Q: How does a small protein grip a surface where greasy side chains and exposed backbone lie among charged groups that would rather stay in water? That is the problem at this site on a DUF3168 domain-containing protein.

The target sequence, possibly one domain of the protein, is MTLLNIADMLSDILDLQDVYAGTIDGNLDKCIGVYNAKTSKPQRICIGGKACTKTLEKHISVLIHWTDTPTQAEIKAQSVLDILSDIRQYNGDGFTVKYLECKEPVSVGRDERGVCEYVIEATVYYERNE

The starting minibinder is GAGFSKKAISIYRKIGSTAKKAAEAYEKGKATKKFTKKSLDKLEKLGKEYLKENPHLKGAAESMQQIIDESRRDPKDLMYFWLVADDVLWSLN

Modelled complex:
């Protein structure tokens, strides 16, 4: 499952065209970017061992690049959190997203154009449909 | 072979069913504090019994114990046990 698969899922669920994988368009006032994130958390394995573990993890950061109005950006970040937290059994092409474990949105300030930005760190739990 | 005795399979199956019930109750809004504690206590006991039957699976048992410890602190992590149930039931088939 790729970042682009996640970006497409978010674009579908949010009804938003400007969702990007691995980047954003900084010239826009409103867009979302999805990035790979690192984790220090040990990878989850089933009690039966690695061979009995079909659930995979993908660690992501969701960048919400959303207007020059801090309150509008915060409300949007909270809306994205709620939508991500409610995902259950999203079926894509060759994969199923089971659910997401999300942290609270964190403000990361403004970009050089004054656009407010929030980050949501999340873990995507998924399986491959093979 | 190791981790494949009839006793180990029985314990493993009980882990799956217990995890499934916990996750379902949470999703339906029926996971009280008492039910949650009882479910986590049962999973912890079963995990220790499974490790006794399969001592080479210490890493897997530690992974499950970390989830149990986190779930005692924050009950919203009961959805994680849906993943436990899914993997267990899949690997039995």

A: It has to cover nonpolar surface while finding partners for the polar groups it buries. Each trial mutates the best design so far, called the template, and is compared with it. Every structure and every effect on binding here comes from a computational model, not from measurement.

Q: Trial 1 is D86Y, in the binder's fourth helix. What does the aspartate do there?

A: Asp86 lies against target Lys54 and forms a salt bridge with Lys98, though it is also near the target's like-charged Glu127. The predicted effect is negative. The variant cannot be placed reliably on the target, so its contacts are unknown. Losing a charge suited to two lysines plausibly outweighs any relief from repulsion. Asp86 stays.

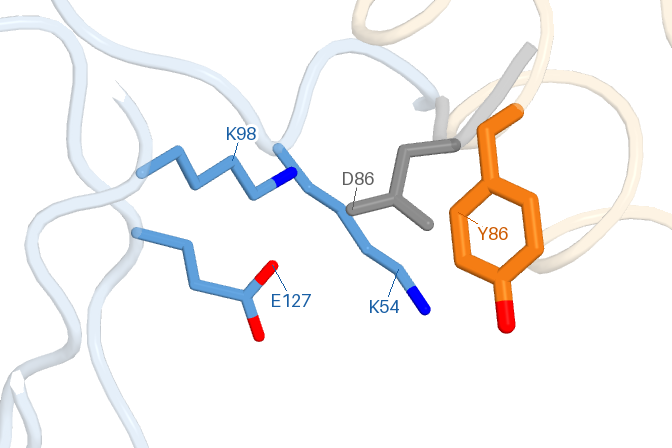
D86Y beside target Lys54, Lys98 and Glu127, with the old side chain gray, the new one orange and target residues blue. Dashes in these pictures mark polar contacts in a single prediction; a bond that most other predictions lack is treated as absent in the text.

Q: What about L83K, a turn earlier, in trial 2?

A: Leu83 nestles among target Thr55, Lys98, Tyr99 and Tyr125. Replacing it has a negative predicted effect, again with no dependable arrangement of the complex. Lysine would put a charge against aromatic rings and beside another lysine, which probably suits this patch poorly. The template keeps leucine.

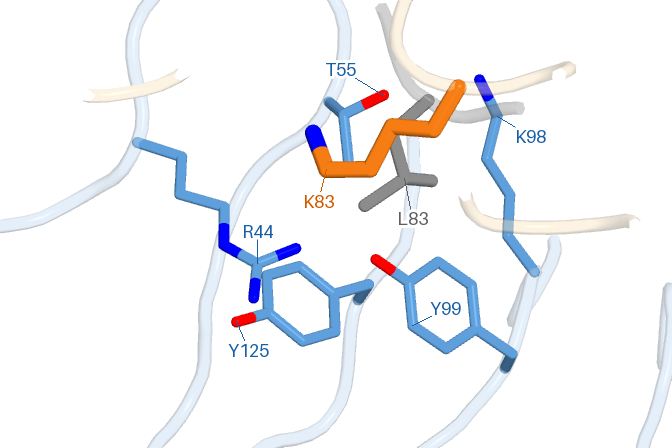
L83K among target Thr55, Lys98, Tyr99 and Tyr125.

Q: Trial 3 combines E27F and Y50F. Where do they sit?

A: Glu27, in the binder's first helix, pairs with target Arg88, while Tyr50, in the second, rests on target Ile47. Together their predicted effect is positive, and this becomes the template. Phe27 only grazes the arginine, and Phe50 keeps the isoleucine contact. Binder Phe4 now reaches target Gly48, while binder Tyr80 loses a backbone hydrogen bond to target Tyr99. This trial alone cannot divide the credit.

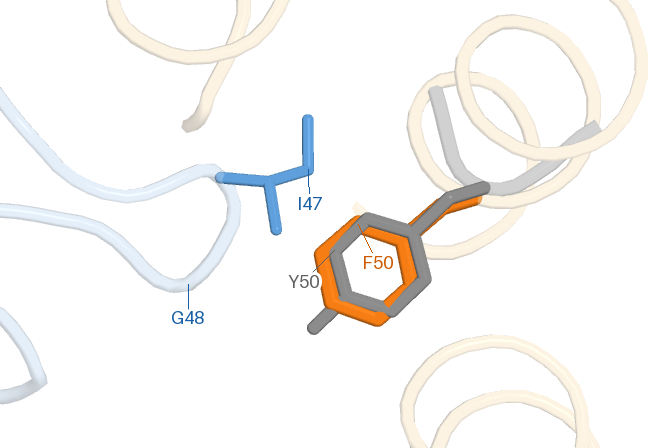
Y50F next to target Ile47 and Gly48.

Q: Trial 4 is F27E. What happens when the glutamate returns?

A: It replaces a ring that hardly meets target Arg88, and the predicted effect is positive. The salt bridge returns, as does binder Tyr80's backbone hydrogen bond. Charge pairing evidently suits this arginine better than a glancing ring. The new template differs from the start only by Y50F, which isolates that mutation as helpful, perhaps because a hydroxyl is unwelcome beside target Ile47.

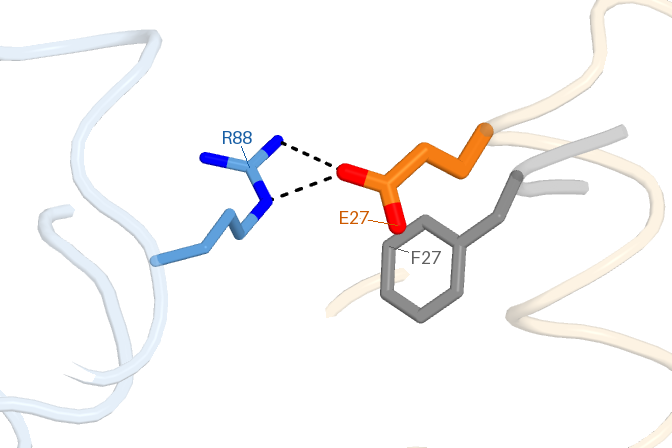
F27E opposite target Arg88.

Q: How does M79Y fare in trial 5?

A: Met79, in the fourth helix, leans on target Tyr99. The predicted effect comes out negative, so methionine stays. Tyrosine touches target Arg88, Lys98 and Tyr99 and hydrogen-bonds to the Lys98 backbone, but the binder loses its Glu27 salt bridge and Tyr80 backbone bond. The added contacts may be worth less than those displaced.

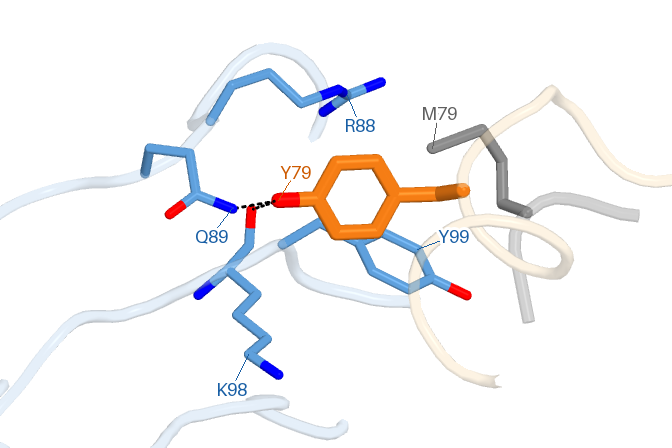
M79Y near target Arg88, Lys98 and Tyr99.

Q: Trial 6 swaps another methionine for a ring, M64F. What follows?

A: Met64, in the third helix, contacts target Ile47. Here the predicted effect is positive, and Phe64 is carried forward. It touches the same isoleucine, and a rigid ring may enclose that branched side chain more snugly. Other contacts shift too: binder Ala60 meets target Ile45, and target Arg44 trades binder Leu83 and Asp87 for Ile67 and Glu70. The benefit may therefore not be purely local.

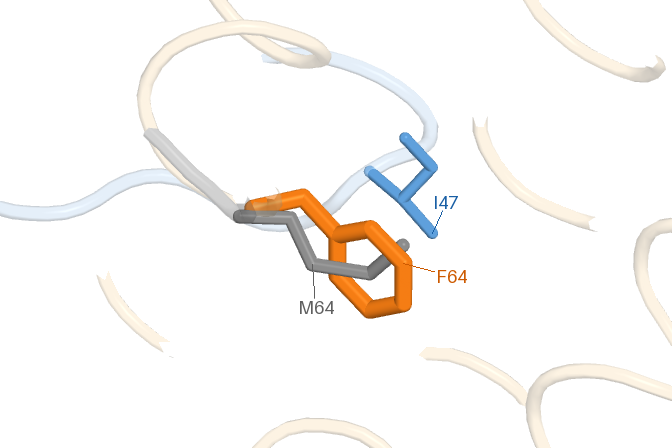
M64F against target Ile47.

Q: And W90Q in trial 7?

A: Trp90, late in the fourth helix, covers target Cys52 and Lys54. The mutation's predicted effect is negative. Glutamine keeps the lysine contact and hydrogen-bonds to target Glu127, but leaves the cysteine. A hydrogen bond that competes with water probably cannot replace the broad indole surface, and Trp90 remains.

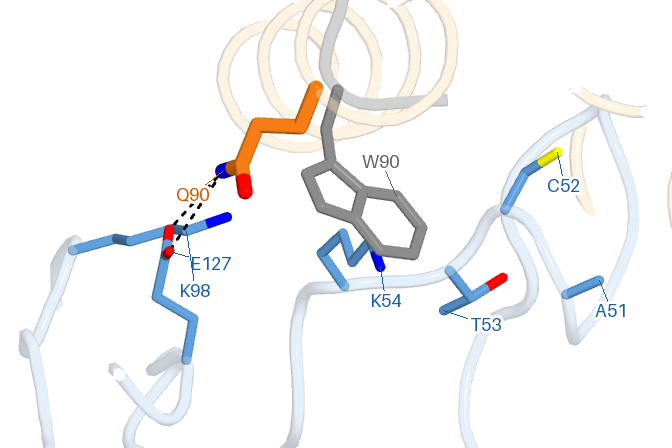
W90Q with target Cys52, Lys54 and Glu127.

Q: Trial 8 pairs F4D with F50P. What do those rings touch?

A: Phe4, in a loop near the binder's beginning, lies on target Gly48 and Cys52, and Phe50 on target Ile47. The predicted effect is strongly negative, and no trustworthy bound structure emerges. Aspartate brings charge to a nonpolar contact, and proline may break the second helix. Either could be responsible, and neither is kept.

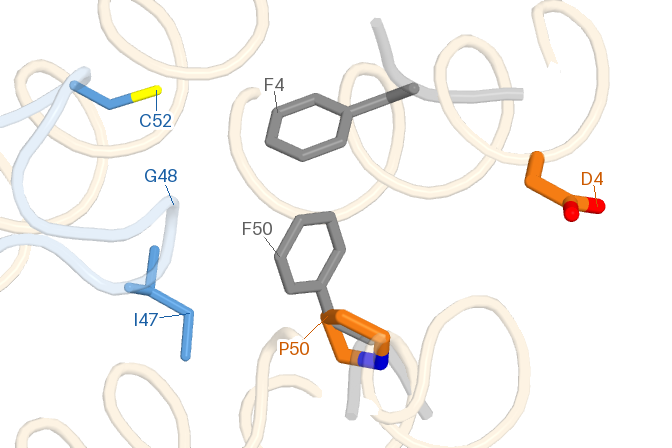
F4D and F50P, overlaid on the earlier design's pose, near target Ile47, Gly48 and Cys52.

Q: What does Y80K do in trial 9?

A: Tyr80, in the fourth helix, sits against target Arg44 and Tyr125, with its backbone bonded to target Tyr99. A positive predicted effect makes this variant the template. Lys80 retains the backbone bond and forms a salt bridge with target Glu101, while target Arg44 switches from binder Glu70 back to Leu83 and Asp87. Complementing the glutamate's charge is a likely contributor.

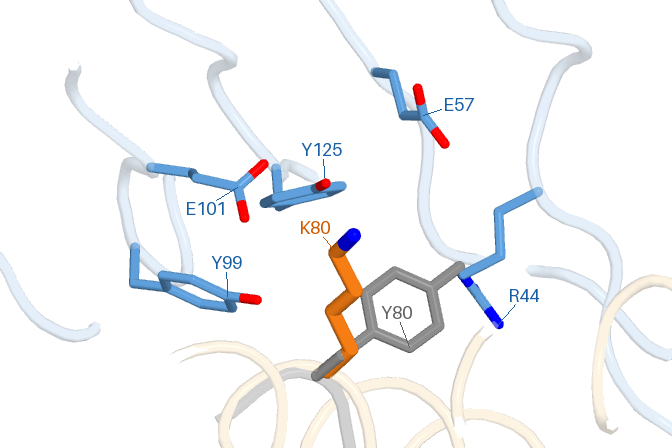
Y80K amid target Arg44, Tyr99, Glu101 and Tyr125.

Q: Trial 10 shrinks two side chains, with A60G and W82N. How does that turn out?

A: Ala60, in the third helix, touches target Ile45 and Ile47, and Trp82, in the fourth, touches target Arg88 and Tyr99. For the pair, the predicted effect is positive, and both are kept. Gly60 merely brushes the target loop and Asn82 has no lasting partner, but binder Ser63, Asp86 and Asp87 gain packing against target Ile45, Lys98 and Thr55, respectively. Less bulk may let neighbours settle closer, though neither mutation is tested alone.

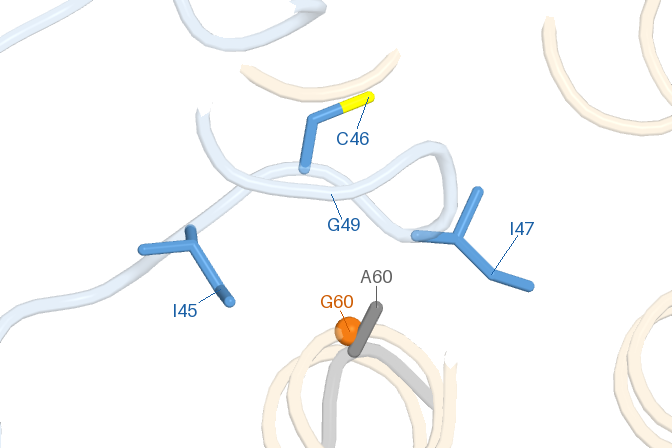
A60G alongside target Ile45, Cys46 and Ile47.

Q: What about G59E with K80L, in trial 11?

A: Gly59, in the third helix, scarcely reaches target Ile45, and in this template Lys80 shows only its backbone bond to target Tyr99. The predicted effect is positive, so both mutations join the template. Glu59 lies against target Ile45, Leu80 fits against target Tyr99 and Tyr125, and binder Glu70 regains its salt bridge with target Arg44. Added packing at either position could explain the gain.

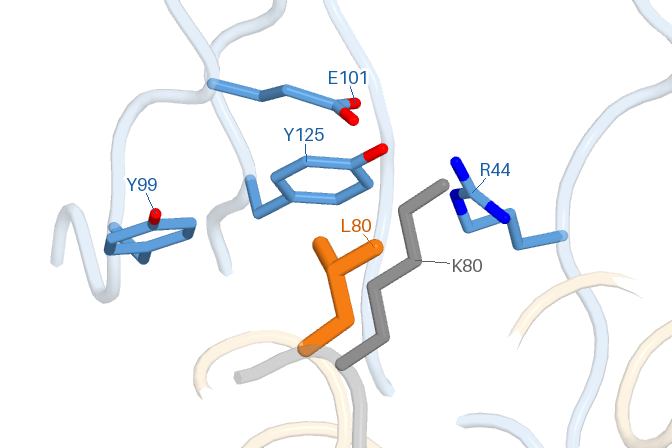
K80L near target Arg44, Tyr99, Glu101 and Tyr125.

Q: Trial 12 is D77P. What is that aspartate near?

A: Asp77, early in the fourth helix, is close to target Glu101, a like charge. Even so, the predicted effect is negative, and aspartate stays. Pro77 makes no consistent target contact, and the repulsion between binder Glu70 and that glutamate also disappears. The contacts do not explain this result, though aspartate might help stabilize the start of its helix.

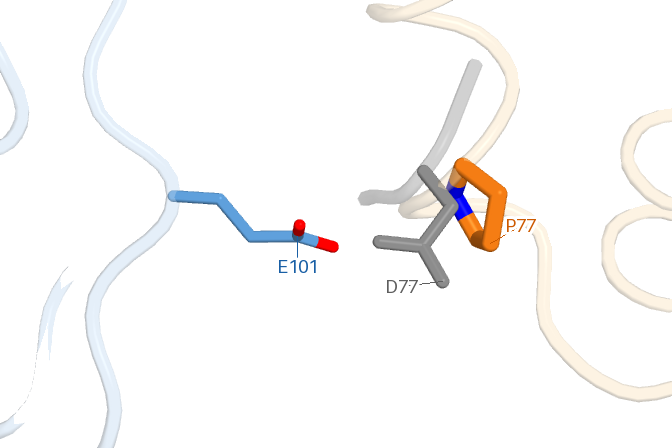
D77P and target Glu101.

Q: How does the binder respond to F50N in trial 13?

A: Phe50 now covers target Ile47 and Gly48. The predicted effect is negative, and large. Asn50 still touches the isoleucine, but binder Tyr12 loses contact with target Cys46. A small polar amide probably cannot supply the ring's hydrophobic enclosure or support its neighbours. The template is unchanged.

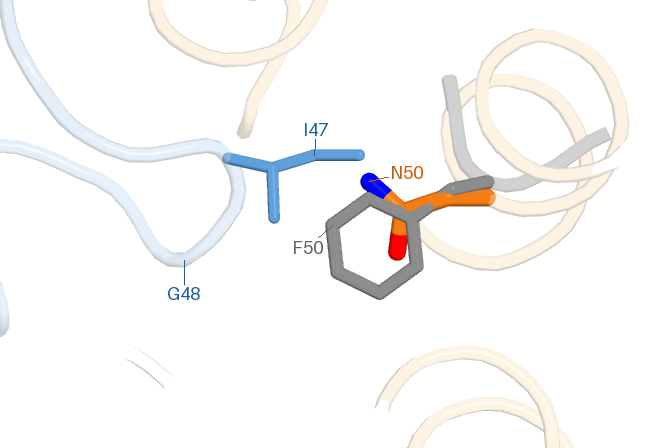
F50N beside target Ile47 and Gly48.

Q: And F50E together with G60M, in trial 14?

A: The same ring is replaced, along with the glycine that skims target Ile45, Cys46 and Ile47. This pair has a strongly negative predicted effect and is dropped. Met60 reaches target Cys46, but Glu50 finds no stable partner, and binder Tyr12 and Ile15 both lose target Ile47. A charge probably disrupts the nonpolar cluster, consistent with the asparagine result, although methionine's bulk may contribute.

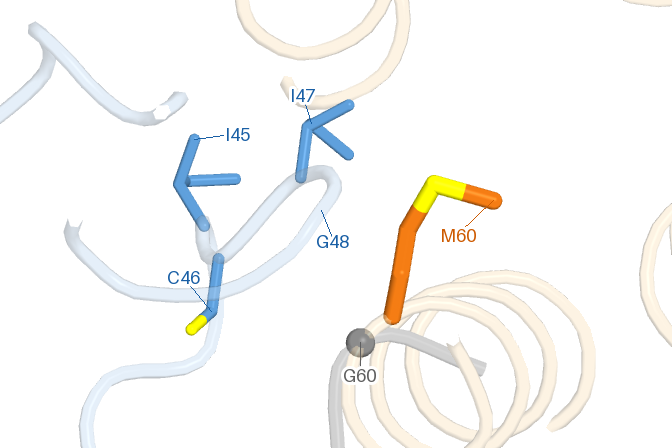
G60M by target Ile45, Cys46, Ile47 and Gly48.

Q: Trial 15 makes L80K and L83P. What changes?

A: Leu80 contacts target Tyr99 and Tyr125, and Leu83 contacts target Thr55, Lys98 and Tyr125. The combined predicted effect is negative, so both leucines stay. Lys80 pairs with target Glu101 but approaches the like-charged Lys41. Pro83 touches target Arg44, Thr55 and Tyr99, while binder Asp87 moves its salt bridge from target Lys98 to Arg44. Proline within a helix is the likelier culprit, since Lys80 helps in an earlier template, but the two are not separated here.

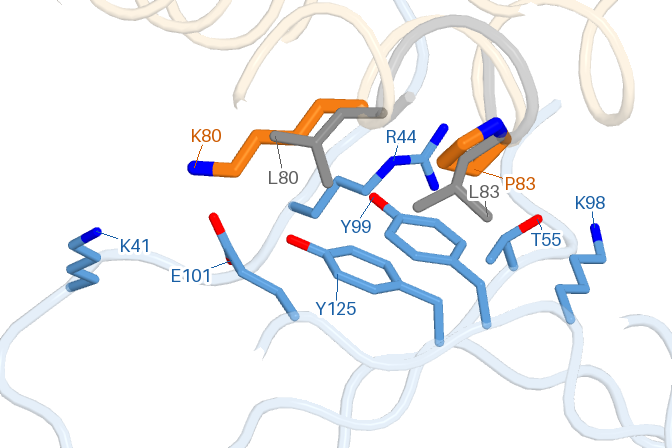
L83P and L80K among target Lys41, Arg44, Thr55, Tyr99 and Glu101.

Q: What does W90Y give in trial 16?

A: Trp90 still spans target Cys52 and Lys54. With tyrosine the predicted effect is negative, and tryptophan is retained. Like glutamine, tyrosine holds the lysine but misses the cysteine, suggesting that this position needs the reach of the larger ring system.

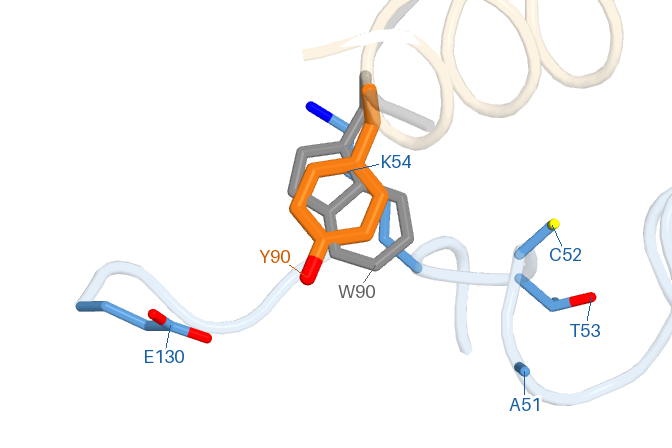
W90Y near target Cys52 and Lys54.

Q: Which design ranks highest overall?

A: The template from trial 11, which carries Y50F, G59E, A60G, M64F, Y80L and W82N relative to the start. Their overall predicted effect is strongly positive, and the interface is modelled with confidence.

Its sequence is GAGFSKKAISIYRKIGSTAKKAAEAYEKGKATKKFTKKSLDKLEKLGKEFLKENPHLKEGAESFQQIIDESRRDPKDLMLFNLVADDVLWSLN

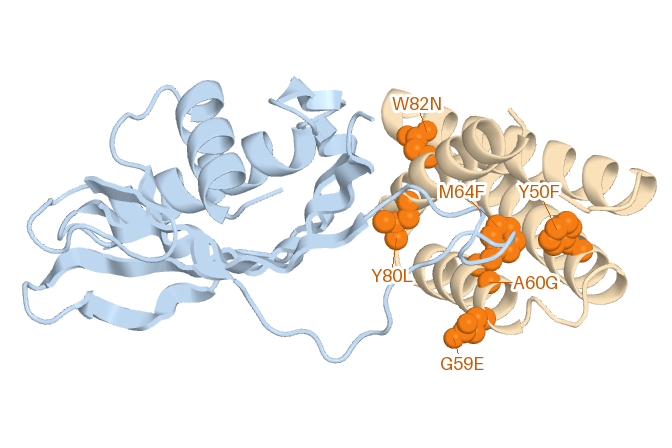
The whole final complex, with the target pale blue, the binder pale orange and side chains that differ from the start as orange spheres.

Q: So what does this target want from a binder?

A: The predictions favor a hydrophobic cradle around the target loop at Ile47 and Gly48, built from binder Phe4, Tyr12, Ile15, Phe50, Leu57 and Phe64. Phenylalanine is the best residue tried at 50 and 64, and every strongly negative trial replaces Phe50. Along the binder's fourth helix, they favor nonpolar Met79, Leu80 and Leu83 against the target's tyrosines, and tryptophan at 90 across target Cys52 and Lys54. Smaller residues at binder positions 60 and 82 are favored as a pair.

Polar contacts complete the modelled interface. Binder Glu27 pairs with target Arg88, binder Ser63 and Asp87 hydrogen-bond to the target's loop backbone, and aspartate is preferred to tyrosine at 86. The predictions argue against polar residues at 50, lysine at 83 and proline at the helical positions tried. They also discourage bulk that adds contacts by displacing established ones, as tyrosine appears to do at 79.